The target was a DUF1858 domain-containing protein from Bacillota, possibly a single domain of it: MKITKDMTIFETIRSHPKAIEVFKSFDMACSGCMAVMDETIEQGARRHGTDLDNLLDELNALFEQEGTV

The starting binder was a nanobody, numbered here sequentially rather than by an antibody scheme: EVQLVESGGGLVQAGGSLRLSCAASGFISRINFVDWYRQAPGKQRVVVASIFSGGFIMYSNSVKGRFTISRDNAKNTVYLQMNSLKPEDTAVYYCAAYAPLRIGGDGIDYWGQGTQVTVSS

Here is the predicted structure of the unmutated complex.
């Protein structure tokens, strides 16, 4: 619920470290990948051809179930 | 518990290079990611580079193409190679690591003491 398309990928991972596994599952954080820190989730999804709505659904589902900050 | 020690800072002429090291000791096998931050005089601390355990790398726009972050797992050390240095790169540079306290649980940030980088014109 709290993850929006306008948040940066870096900020999301730093706030919610398990988010990297979601980004990996969408091929957005592979071992040879580089990104800039001000890239938003929307921009990253567009650059990688990822379905933004599915990505956001997965990210928000992860954090709503965690119950941690 | 993780302990981080930065080294490699100093005074350098503009256009020069420095390599910073962040040596990790203690229980480091669970480190999820390591960041380099910097804090310039009169400014807030900002992140400039990050490397994740899986090899994913991020840079700020201000250092992309000039700085290279890398990791030597055998030495438990993360490096920041800083090339084409500019006076605006002058700052105290800090490394920070995030590591879970237990597998699958919450983690905490560990910080080094900082190392001064001064770039003269």
């Amino acid at each position: 619920m709290k993850i929006t398309k306008d948040m940066t990928i870096f900020e999301t991972i730093r706030s919610h470290p398990k988010a990297i596994e979601v980004f990996k599952s969408f091929d957005m954080a592979c071992s040879g990948c580089m990104a800039v820190m001000d890239e938003t989730i929307e921009q990253g999804a567009r650059r990688h051809g990822t379905d933004l709505d599915n990505l956001l659904d997965e990210l928000n589902a992860l954090f709503e179930q965690e119950g941690t900050v | 518990e993780v302990q981080l020690v930065e080294s490699g800072g100093g005074l350098v002429q503009a256009g020069g290079s420095l390599r910073l090291s962040c040596a990790a000791s203690g229980f480091i096998s669970r480190i999820n990611f390591v960041d380099w931050y910097r804090q310039a005089p009169g400014k807030q601390r900002v992140v400039v580079a990050s490397i994740f355990s899986g090899g994913f790398i991020m840079y700020s726009n201000s250092v992309k193409g000039r700085f290279t972050i890398s990791r030597d797992n055998a030495k438990n050390t993360v490096y920041l190679q800083m090339n084409s240095l500019k006076p605006e790169d002058t700052a105290v540079y800090y490394c920070a690591a995030y590591a879970p306290l237990r597998i699958g649980g919450d983690g905490i940030d560990y910080w080094g003491q900082g190392t001064q980088v001064t770039v003269s014109s």

The site combined a helical face of the target, including F10, I13 and R14, with a strand running through M34, A35 and V36. The binder's CDR2 paired with that strand through backbone hydrogen bonds, while F33 and D35 of CDR1 met target R14. All structures here were predicted, and the outcomes were computed from them rather than measured. Each candidate was built on the best design so far, called the template.

The first candidate swapped I to P at position 57 and Y to F at position 98, and predicted binding was reduced. Binder I57 had formed backbone hydrogen bonds with target C33 and A35. Proline, which has no amide hydrogen to donate, only grazed them. In CDR3, F98 lacked the tyrosine's contact with target P17, so either swap could have been responsible.

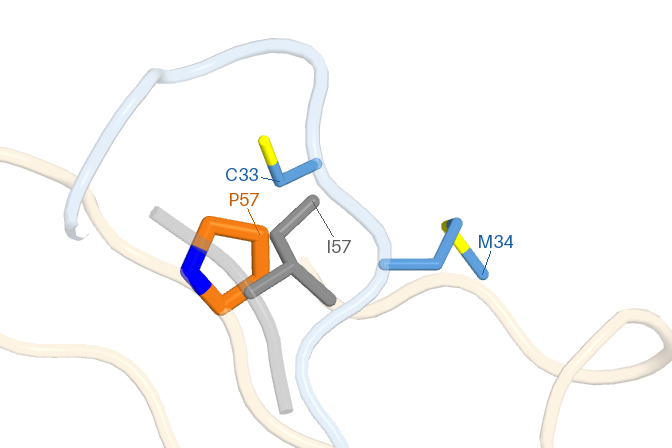
I to P at position 57 is shown by target C33 and M34, with the old side chain gray, the new one orange and target residues blue. Each close-up shows one of several predicted models, with close polar atoms joined by dashes; the discussion ignores those that don't recur across predictions.

Swapping F to K at position 56 had a strongly negative predicted effect. This CDR2 ring had rested against target A29, C33, M34 and A35. The lysine variant could not be placed reliably, but a charge plausibly suits that largely nonpolar patch poorly.

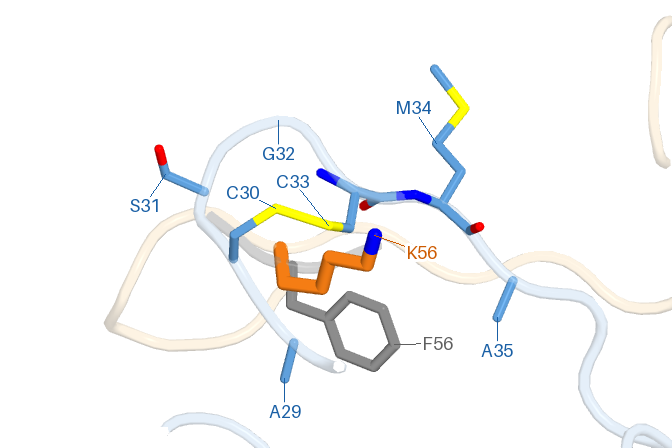
F to K at position 56 is laid onto the template's pose, beside target A29 through A35.

With M to L at position 58, the candidate scored below the template. The CDR2 methionine had spanned target I9, F10, A35 and M37. No dependable pose emerged for leucine, though its shorter, branched chain may be less able to reach both helix and strand.

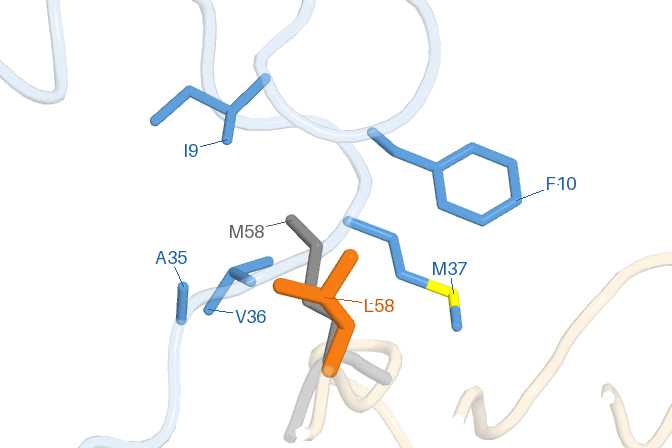
M to L at position 58 appears among target I9, F10, A35 and M37.

The next candidate combined G to S at position 54, Y to L at position 59 and P to L at position 100, and it came out ahead in the prediction. In CDR3, L100 lay against target P17, whereas the proline had held no lasting contact. In CDR2, L59 preserved the packing against target M34 and the backbone bonds to A35 and M37, while S54 only brushed the target. The added nonpolar contact may have helped, but no swap was tested alone. All three entered the template.

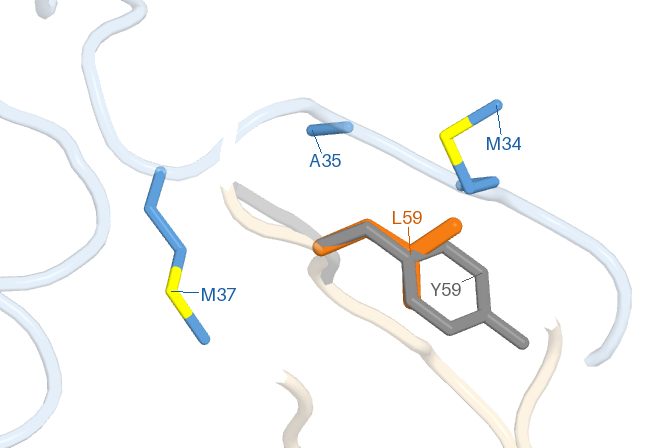
Y to L at position 59 is drawn with target M34, A35 and M37.

Pairing I to L at position 57 with G to S at position 107 improved predicted binding. L57 kept the backbone bonds to target C33 and A35 and the contact with M34, while S107 in CDR3, like the glycine, had no steady partner. Nearby, binder G55 gained a backbone hydrogen bond with target G32. This longer pairing may explain the gain, whichever swap produced it. Both were carried forward.

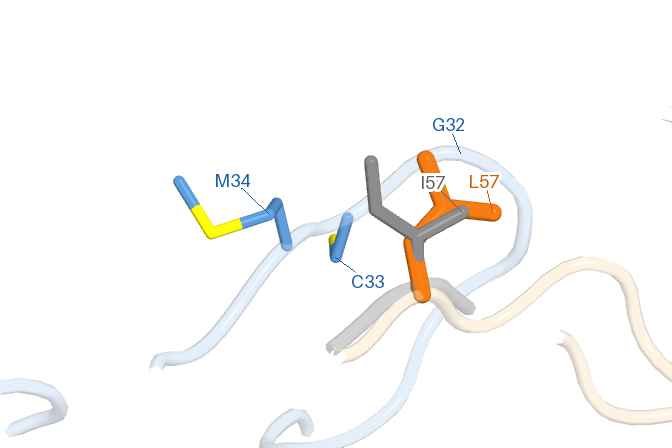
I to L at position 57 is seen beside target G32, C33 and M34.

A candidate carrying F to W at position 56, L to T at position 57 and M to T at position 58 scored far below the template. W56 reached target I9 and I20 but left C33 and M34. T57 also let go of target M34, and the short T58 lost I9 and M37. Hydrogen bonds to target S31 and G32 disappeared too, suggesting that the swaps together loosened CDR2's fit.

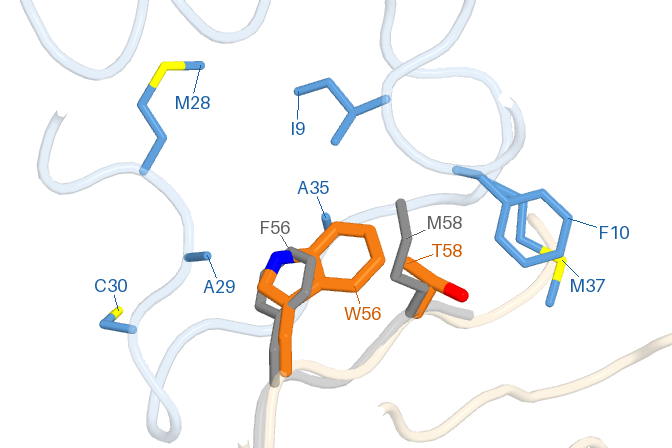
F to W at position 56 and M to T at position 58 appear with target I9, F10, A29, A35 and M37.

After a swap of D to N at position 35, predicted binding was greatly reduced. The aspartate had formed a salt bridge with target R14, whereas asparagine merely skimmed target F10. Because the two side chains are nearly the same size, the missing charge was the likely cause.

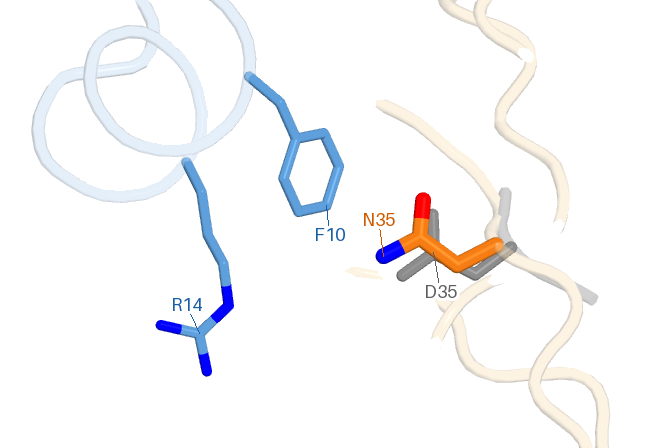
D to N at position 35 is shown with target F10 and R14.

Changing F to I at position 56 left the candidate far behind in the prediction. Isoleucine touched target I20 and A29 but gave up the ring's contacts with I13, C33, M34 and A35. Being hydrophobic was apparently insufficient without the breadth of a phenyl ring.

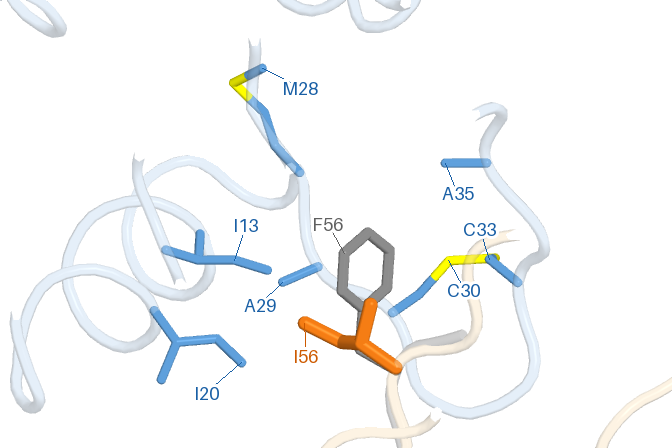
F to I at position 56 is drawn among target I13, I20, A29, C33 and A35.

For G to E at position 55 together with F to I at position 56, the predicted effect was strongly negative. The pose was too uncertain to show what became of the backbone bond between binder position 55 and target G32. Since isoleucine alone had already been very costly, the glutamate's own effect remained unknown.

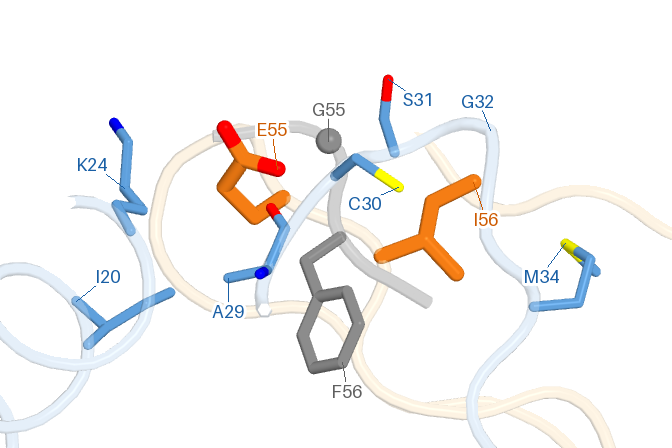
G to E at position 55 and F to I at position 56 appear near target I20, K24, A29, G32 and M34.

Next came S to Y at position 50 with G to W at position 104, which sharply reduced predicted binding. S50 in CDR2 had lightly touched target F10, R14 and M37, and G104 in CDR3 had made no consistent contact. Two large rings may have crowded the interface, but there was no trustworthy pose to confirm it.

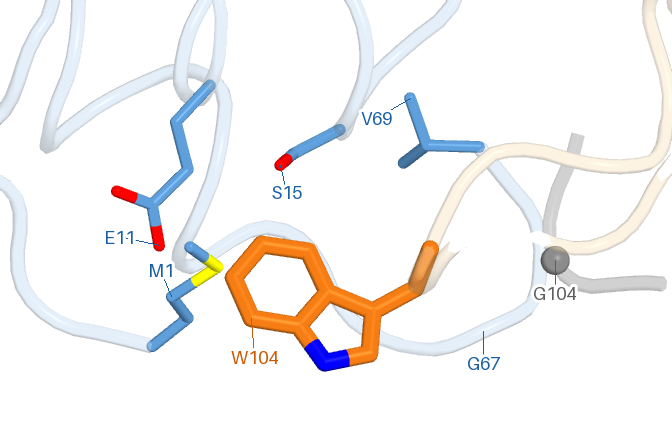
G to W at position 104 is laid onto the template's pose, near target M1, E11, S15, G67 and V69.

The candidate with F to E at position 33 came out behind in the prediction. Glutamate still lay against target R14 and even added a salt bridge to it, but binder F52 lost its own contact with that arginine. With binder D35 already supplying a countercharge, a second acid may not have repaid the cost of shedding water and replacing a ring.

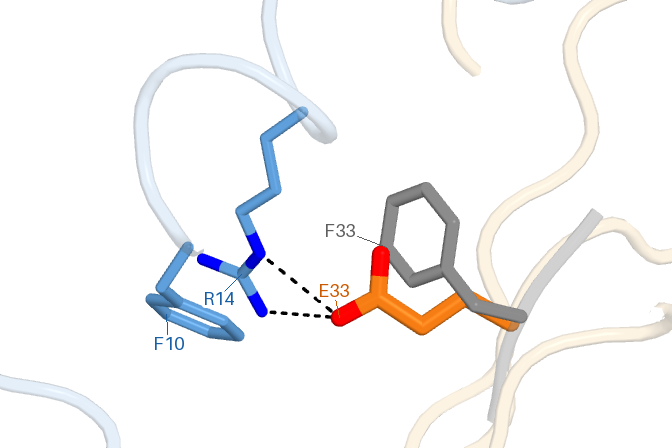
F to E at position 33 is seen with target F10 and R14.

A swap of S to F at position 50 scored far below the template. The new ring settled against target F10, but binder F52 lost its contacts with target I13 and R14. Bulk here seemed to displace neighbouring packing, which could also apply to the earlier tyrosine.

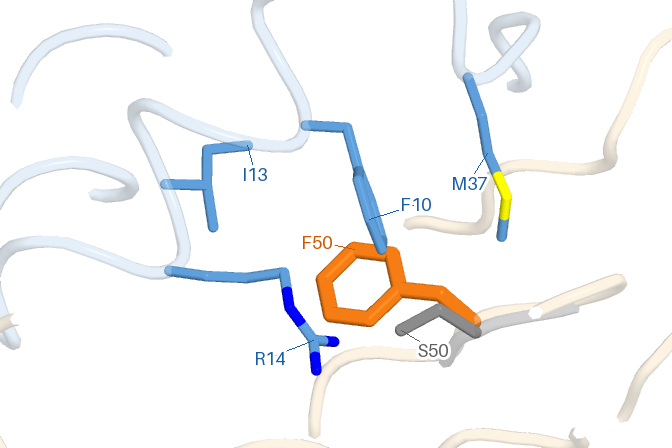
S to F at position 50 is shown among target F10, I13, R14 and M37.

Swapping A to R at position 99 had a positive predicted effect. Neither residue at this CDR3 position touched the target consistently, so the contacts did not explain the gain. The arginine joined the template.

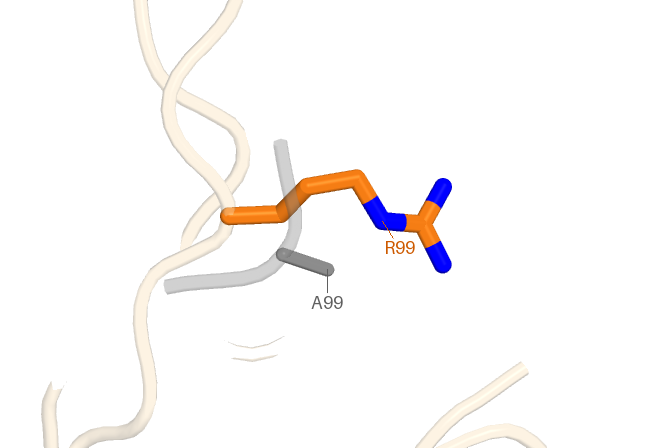
A to R at position 99 is shown with no target residue close enough to draw.

On this template, F to I at position 56 was tried again and came out far behind in the prediction. As before, isoleucine reached only target I20 and A29. New contacts elsewhere, including binder M58 with target I13, evidently did not make up for the ring.

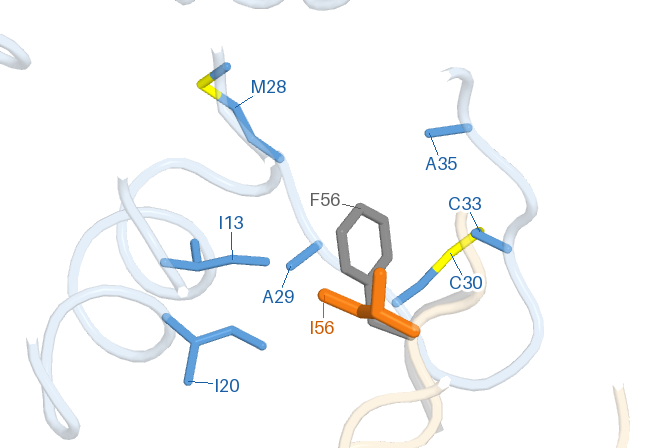
F to I at position 56 appears with target I13, I20, A29, C33 and A35.

Combining F to M at position 33 with L to Y at position 59 greatly reduced predicted binding. M33 met target F10 and R14, while binder F52 lost target R14 and I20, partly echoing the glutamate swap at position 33. Y59 kept its backbone bond to target M37 but not to A35. Tyrosine had made both in the starting design, so it could not simply be blamed, and the two effects were not separated.

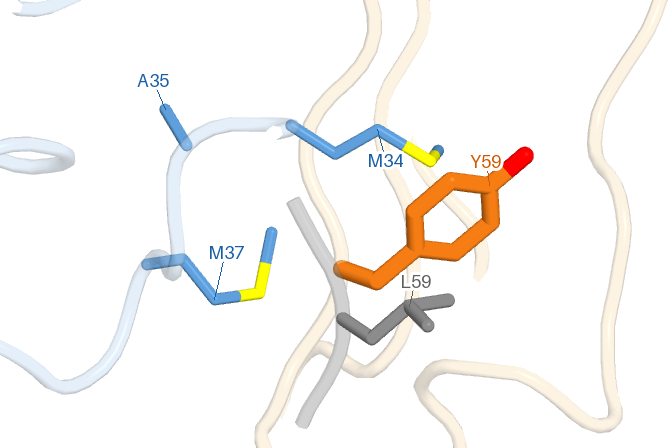
L to Y at position 59 is drawn beside target M34, A35 and M37.

With R to Y at position 102, predicted binding was essentially unchanged. The CDR3 arginine had sat near the similarly charged target K18, while tyrosine made only glancing contact with target P17 and V69. Removing a possible repulsion brought no clear benefit, and the template kept its arginine.

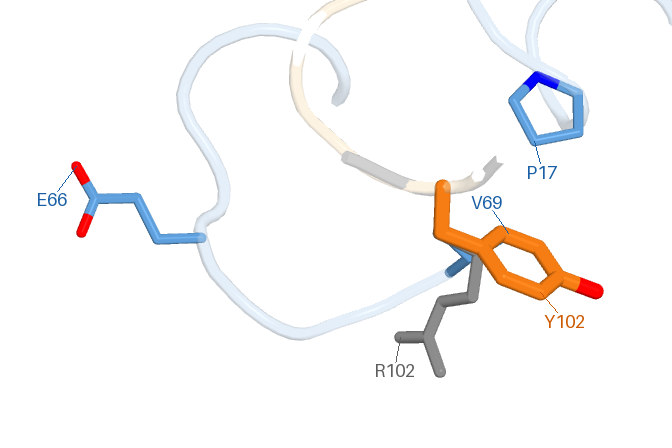
R to Y at position 102 is seen with target P17, E66 and V69.

The best design was therefore the template carrying S54, L57, L59, R99, L100 and S107. It scored far above the starting nanobody, and its interface was predicted with confidence.

Its sequence was: EVQLVESGGGLVQAGGSLRLSCAASGFISRINFVDWYRQAPGKQRVVVASIFSSGFLMLSNSVKGRFTISRDNAKNTVYLQMNSLKPEDTAVYYCAAYRLLRIGGDSIDYWGQGTQVTVSS

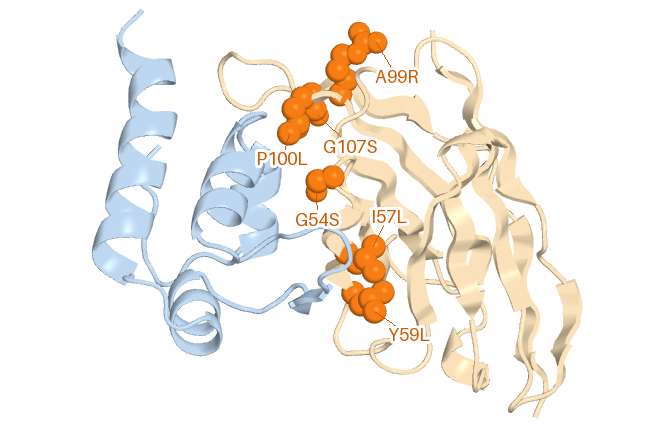
The whole final complex is shown with the target pale blue, the binder pale orange and side chains that differ from the start as orange spheres.

Against this target, the predictions favored a CDR2 whose backbone paired with target G32, C33, A35 and M37 through binder positions 55, 57 and 59. Leucine suited 57 and 59, although each arrived with other swaps. The adjoining nonpolar surface was best served by phenylalanine at binder position 56 and a long, flexible methionine at 58. Around target R14, the preferred binder residues were an acid at 35, phenylalanine at 33 and an undisturbed F52, with a small residue at 50. In CDR3, R99 helped for no visible reason, and L100 offered a nonpolar partner for target P17. The predictions argued against replacing F56 or M58, neutralizing D35, adding an acid at 33 or a ring at 50 and, less certainly, interrupting the backbone pairing with proline.